The target is a DUF4276 family protein from Chloroflexota bacteria. The site in question is a small, largely hydrophobic patch where helices meet their adjoining loops, and a 67-residue minibinder lies against it using its second helix.

Target sequence: MNSLRYTLLTDGSSDQALLPILTWLLRELGVTFPIQPAWADLRCVPKPPRKLDQRIALAVELYPCELLFVHRDAEREDWATRRDEIVKALDHASITLPAVGVIPVRMQEAWLLTDATAIRKAAGNPNGKRPLSLPAPKTLEALADPKDHLYALLREASELRGRRLQSLNVSFLARRVADFTTDFAALRTLTAFQQLEHELHEQLRHMPL

Starting binder sequence: MTELEREIMDTRGLLAYLQREAARYRRLYAADGYKSQRLYDKIQYNEFKARVNKIVLRELLEEKAAQ

Predicted structure:
Amino acid sequence: MNSLRYTLLTDGSSDQALLPILTWLLRELGVTFPIQPAWADLRCVPKPPRKLDQRIALAVELYPCELLFVHRDAEREDWATRRDEIVKALDHASITLPAVGVIPVRMQEAWLLTDATAIRKAAGNPNGKRPLSLPAPKTLEALADPKDHLYALLREASELRGRRLQSLNVSFLARRVADFTTDFAALRTLTAFQQLEHELHEQLRHMPL
Amino acid sequence: MTELEREIMDTRGLLAYLQREAARYRRLYAADGYKSQRLYDKIQYNEFKARVNKIVLRELLEEKAAQ
């Protein structure tokens, strides 16, 4: 195998922010050859399916890969419930290629709260000097609303005020934080990330890499 | 011919064209020694569009079968 193609299927388009995280994790787990990530945009067909098993089947048909990631936010459900949904959907779709669930506690924005420099860059103010109060990594999974926390940090990092601050499209800026983050090691203390890393490592052992 | 039958025919034609173009670029890429990013991108584009139209065709055929 001269390269690894992987496909990421997500609940929404903002969850593309997972791509830099997953590629980083693959490198940490010893993948040294080129990686070709793809986010599965199912809206390119006229009638995108709504059920997870049909979404999985379409994603691998449109974006052929050697490895599939299926994302679901845990939200108010426990991790195991979401994992069981993914496992059942993979079975219903008759998926035989390696597949791994990506299930952040509450939402994936919790995984973007680790790098103040990346947040400043995403906010359009890479040289900003205002100290940012990032949550301690071990508290990330306890945050009630990681998205609102990230948006507040982006506003703070911009160092804008008045109408310029009010006009910031923070949801758009938030999608770029992962692109500017170079090291996701702090996430390895999170239980949902540890589950992801464990399951990914198990799948890699059975791949011809 | 019905409108649905025309859509099926046009989609089959487009699919066949995209598949031929992808095959042509794959031969050029192999002859290049698998080095050209441009040829690689041409392959990926045509193969992706072929996969999209294969799904469109499947949906049209299902619609016809339901009539």

The patch includes the target's Cys44, Leu58, Glu61 and Leu62 in helices, and Val45, Pro46, Tyr63 and Pro64 in loops, with Gln36 on a nearby strand. All structures and changes in binding here come from computation, not from measurement. Each mutant is made from, and compared with, the template: the best design so far, initially the starting binder.

F48H leaves predicted binding about where it was. The binder's Phe48, on the second helix, rests against the target's Cys44 and Tyr63. Histidine keeps the Tyr63 contact but exchanges Cys44 for a hydrogen bond to the backbone of target Leu62. Elsewhere, binder Tyr40 settles against target Gln36, while binder Ile55 loses touch with target Leu58. The gains and losses may simply cancel, and the template keeps Phe48.

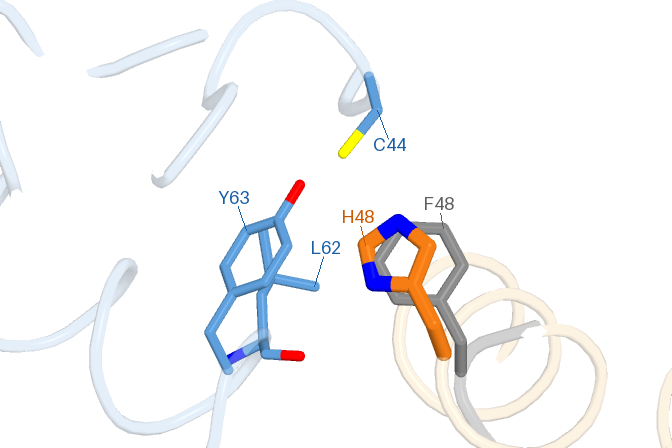
F48H beside target Cys44, Leu62 and Tyr63, with the old side chain in gray, the new one in orange and target residues in blue. In every panel, a dashed line is a polar contact in that particular model; the description keeps to bonds found in a majority of the models.

The V52I mutant scores about level with the template. One helical turn along from Phe48, the binder's Val52 only grazes the target's Cys44 and Leu62. Isoleucine, longer by one carbon, makes fuller contact with Cys44, but that brings no clear benefit and valine stays.

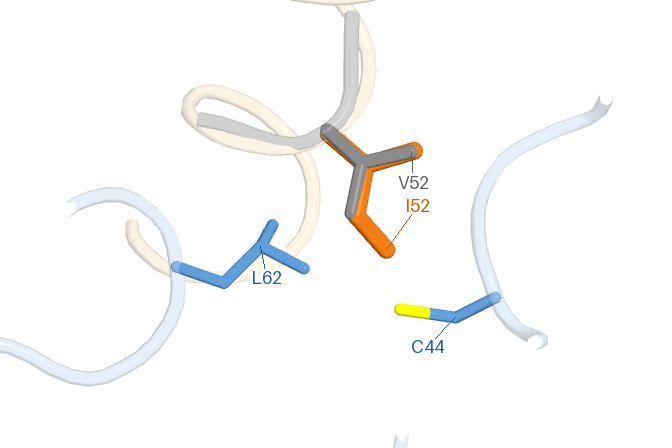
V52I with the target's Cys44 and Leu62.

With R58M, predicted affinity decreases sharply. Arg58, farther along the binder's second helix, forms a salt bridge with the target's Glu61. Methionine is also long and flexible but has no charge, and the mutant cannot be placed on the target with confidence. The charge pair probably helps hold the helix in position.

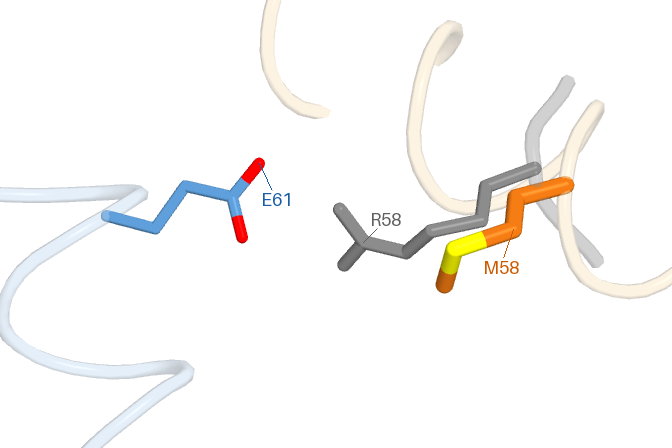
R58M and the target's Glu61.

R51W makes the binder far less likely to bind, by the model. The binder's Arg51 does two jobs in the middle of the interface: it donates a hydrogen bond to the backbone of target Leu62, and it lies against Leu62 and Pro64. With tryptophan, no reliable bound arrangement emerges. A rigid double ring presumably cannot follow the path that arginine takes to the backbone.

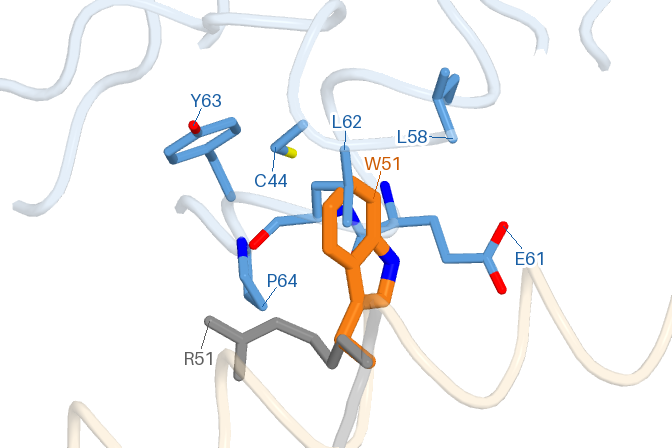
R51W overlaid on the template's pose, among target Cys44, Leu58, Glu61, Leu62, Tyr63 and Pro64.

Y40T has little effect on predicted affinity. Tyr40, early in the binder's second helix, just brushes the target's Gln36, and the shorter threonine makes no lasting contact. There seems to be little to lose at this edge of the site. The template is unchanged.

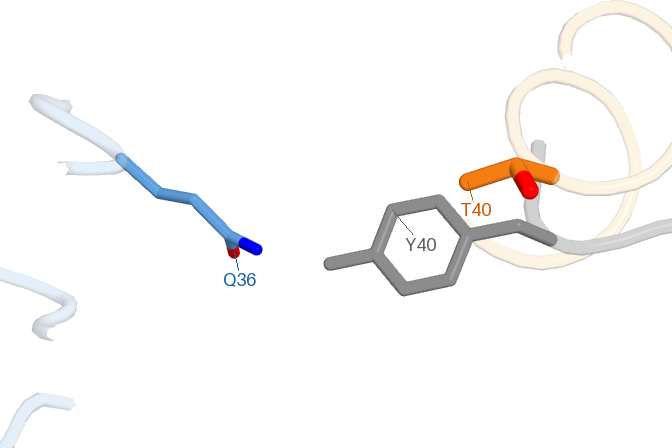
Y40T near the target's Gln36.

For I55Q, predicted binding is weaker. The binder's Ile55 nestles among the target's Val45, Leu58, Glu61 and Leu62, a mostly nonpolar setting. Glutamine brings a polar amide that would probably have to give up water there without finding good hydrogen-bond partners. That remains an inference, since the mutant's position on the target is uncertain.

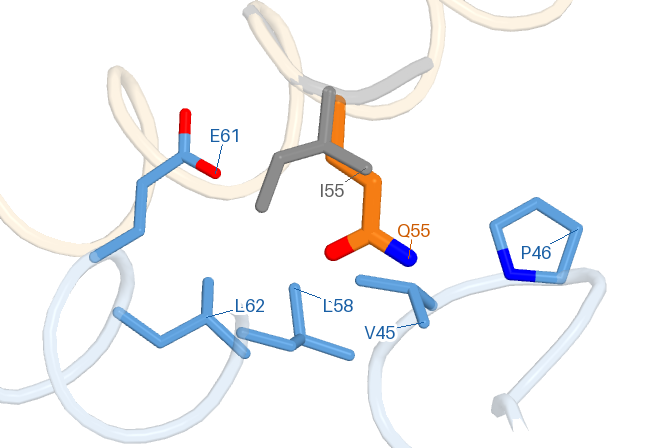
I55Q superimposed on the template's pose, with target Val45, Pro46, Leu58, Glu61 and Leu62.

The V56A mutant is about as likely to bind as the template, by the model. The binder's Val56 leans on Pro46 in a target loop, and alanine still reaches that proline. A methyl group appears to be enough here, though it offers no advantage and is not carried forward.

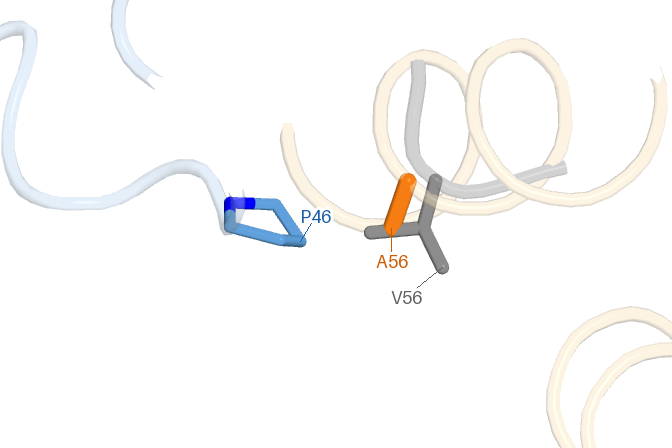
V56A next to the target's Pro46.

R51I scores far below the template. Isoleucine might seem a reasonable neighbor for the target's nonpolar Leu62 and Pro64, but its short, branched side chain cannot supply the hydrogen bond that binder Arg51 makes to the Leu62 backbone. The model finds no convincing complex, which suggests that hydrophobic character alone is insufficient at this position.

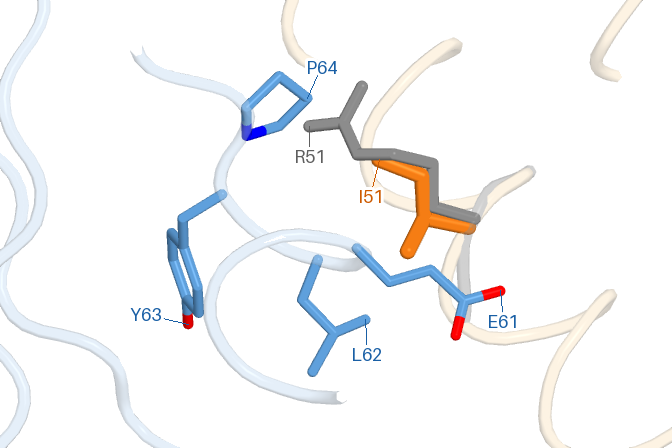
R51I placed on the template's pose, beside target Glu61, Leu62, Tyr63 and Pro64.

With R51Y, predicted binding is much weaker. Tyrosine has a ring for packing and a hydroxyl for hydrogen bonding, so in principle it could take over both of arginine's roles around the target's Leu62. Yet the mutant has no dependable placement. Arginine's reach, flexibility or positive charge may matter as much as having a donor.

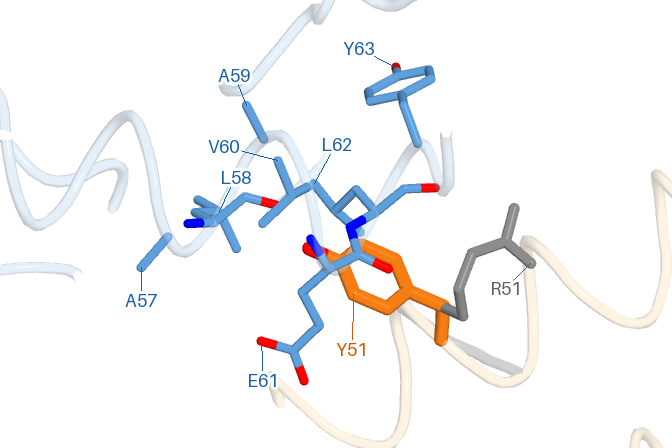
R51Y overlaid on the template's pose, along the target stretch from Ala57 to Tyr63.

I55F increases predicted affinity. Where the binder's Ile55 touches the target's Val45, Leu58, Glu61 and Leu62, phenylalanine confines its packing to Val45 and Leu58. The broad ring may fit these nonpolar side chains more snugly, although the contacts alone do not establish why it helps. This mutant becomes the template, and Phe55 is carried forward.

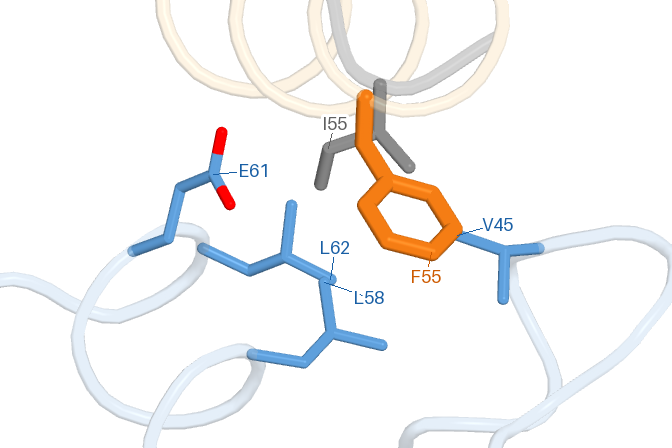
I55F among the target's Val45, Leu58, Glu61 and Leu62.

Adding E59W makes the design less likely to bind, by the model. Glu59, a turn beyond Phe55 on the binder, has no persistent contact with the target, whereas tryptophan lies against the target's Lys47. The new contact evidently does not pay for the change. Possible costs are an exposed hydrophobic ring and the loss of a negative charge near that lysine.

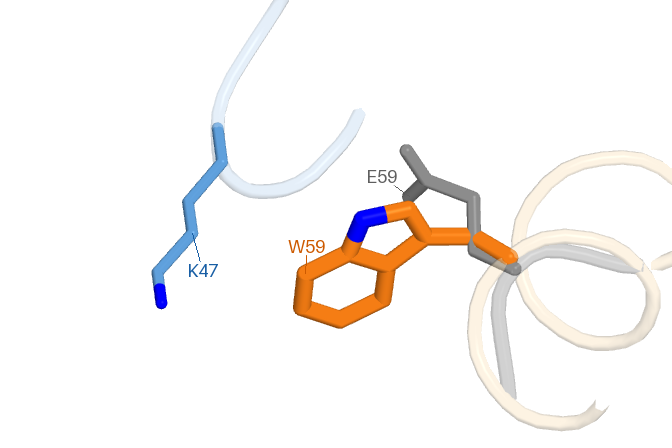
E59W with the target's Lys47.

With L14K, predicted binding is stronger. Position 14 is on the binder's first helix, and neither leucine nor lysine there makes a sustained contact with the target, so the interface does not explain the gain. Lysine might suit the binder's own surface or overall charge better. The template now carries L14K/I55F.

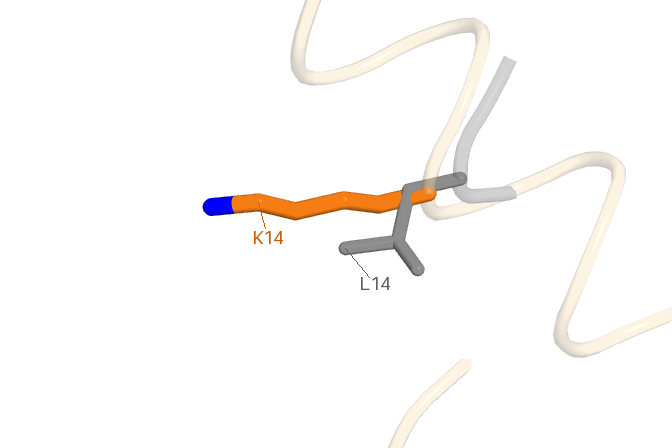
L14K on the binder, with no target residue close enough to be drawn.

On this template, F55V leaves predicted affinity essentially unchanged. Valine keeps the ring's contacts with the target's Val45 and Leu58 and also touches Glu61. An aromatic side chain is therefore not required, at least with binder Lys14 present, and size alone is a poor explanation for the earlier gain. What isoleucine, phenylalanine and valine share, and glutamine lacks, is a wholly nonpolar side chain. Phe55 stays.

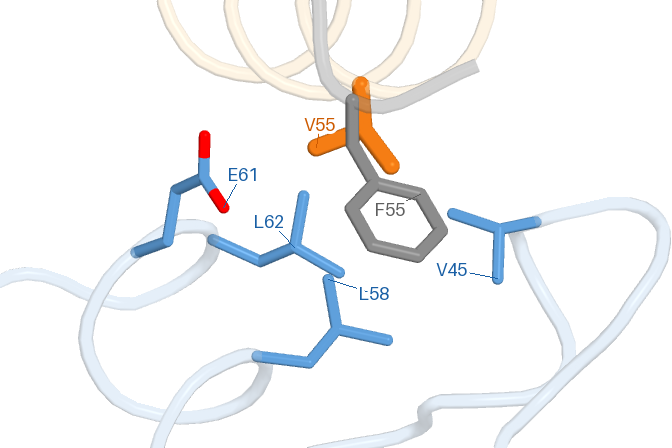
F55V surrounded by target Val45, Leu58, Glu61 and Leu62.

R58N scores below the template. The salt bridge from binder Arg58 to target Glu61 disappears, and asparagine finds no stable contact to replace it. Although its amide can donate hydrogen bonds, it is neutral and probably too short to reach the glutamate.

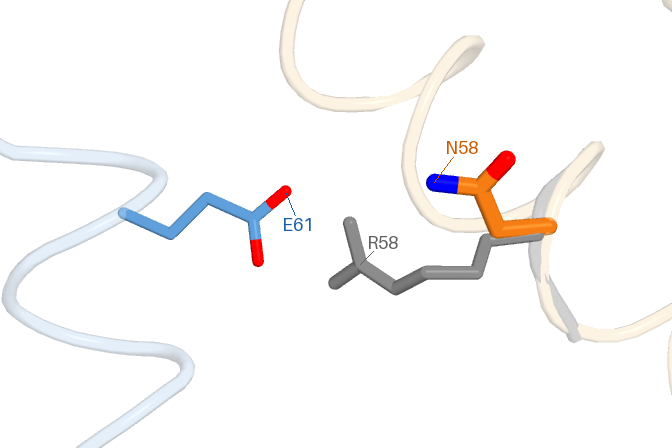
R58N and the target's Glu61.

When R51Y is made on the L14K/I55F template, predicted affinity again decreases steeply. Binder Arg51 still hydrogen-bonds to the backbone of target Leu62 and rests on Leu62 and Pro64 in this template, and swapping it for tyrosine leaves no trustworthy model of the complex. The gains at positions 14 and 55 do not cover for its loss.

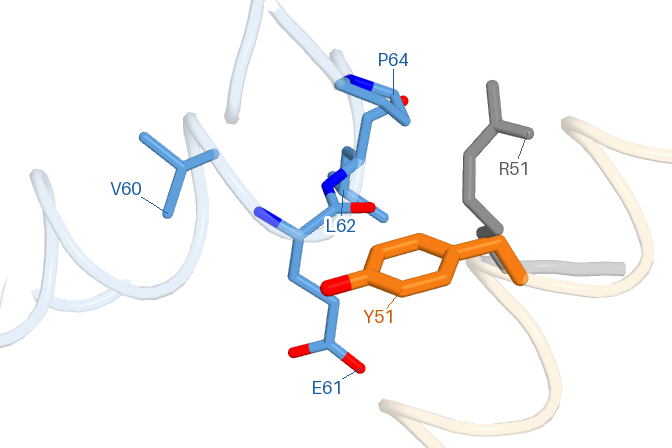
R51Y superimposed on the template's pose, near target Val60, Glu61, Leu62 and Pro64.

E59W, repeated with the binder's Lys14 in place, gives much weaker predicted binding. As before, a glutamate with no regular partner on the target gives way to a tryptophan against target Lys47. The contacts do not show why the penalty is larger here, but on both templates the added packing comes with a poorer result.

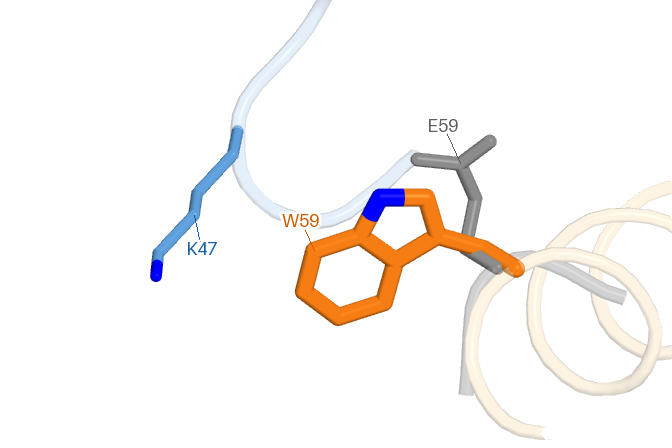
E59W alongside the target's Lys47.

The R58H mutant is less likely to bind, by the model. Histidine loses arginine's salt bridge to target Glu61 and does not otherwise engage the target consistently. It is shorter than arginine and mostly uncharged at neutral pH. Together with methionine and asparagine, it points to a need for a positive charge on a long side chain.

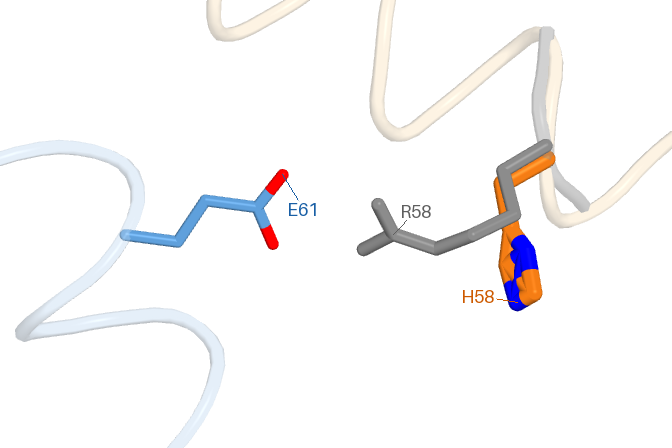
R58H with the target's Glu61.

The best design overall is L14K/I55F, which scores far above the starting binder and has a confidently predicted interface.

Final binder sequence: MTELEREIMDTRGKLAYLQREAARYRRLYAADGYKSQRLYDKIQYNEFKARVNKFVLRELLEEKAAQ

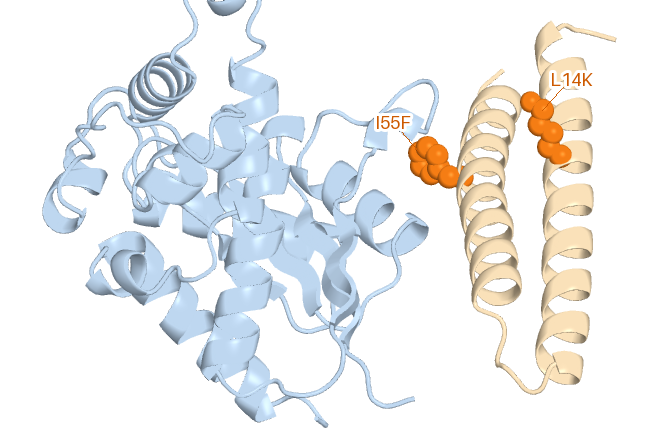
The whole final complex, with the target in pale blue, the binder in pale orange, and the binder's Lys14 and Phe55 side chains as orange spheres.

For this target, the predictions favor a helix that presents a hydrophobic face along with arginines at positions 51 and 58. Binder Arg51 reaches the backbone of target Leu62 while lying against Leu62 and Pro64, and tryptophan, isoleucine and tyrosine all carry a large predicted cost in its place. Binder Arg58 pairs with target Glu61, a role that methionine, asparagine and histidine do not fill. Between them, position 55 calls for a nonpolar side chain against target Val45 and Leu58. Phenylalanine is preferred to isoleucine, and valine does about as well as phenylalanine when the binder has Lys14.

The surrounding binder positions look more forgiving. Position 48 accepts phenylalanine or histidine against target Tyr63, position 52 valine or isoleucine by target Cys44, position 56 valine or alanine on target Pro46, and the outlying position 40 tyrosine or threonine. Away from the interface, the predictions prefer lysine to leucine at position 14. They argue against replacing either interface arginine, putting polar glutamine at position 55, or trading the binder's Glu59 for tryptophan, even though that adds a contact with the target.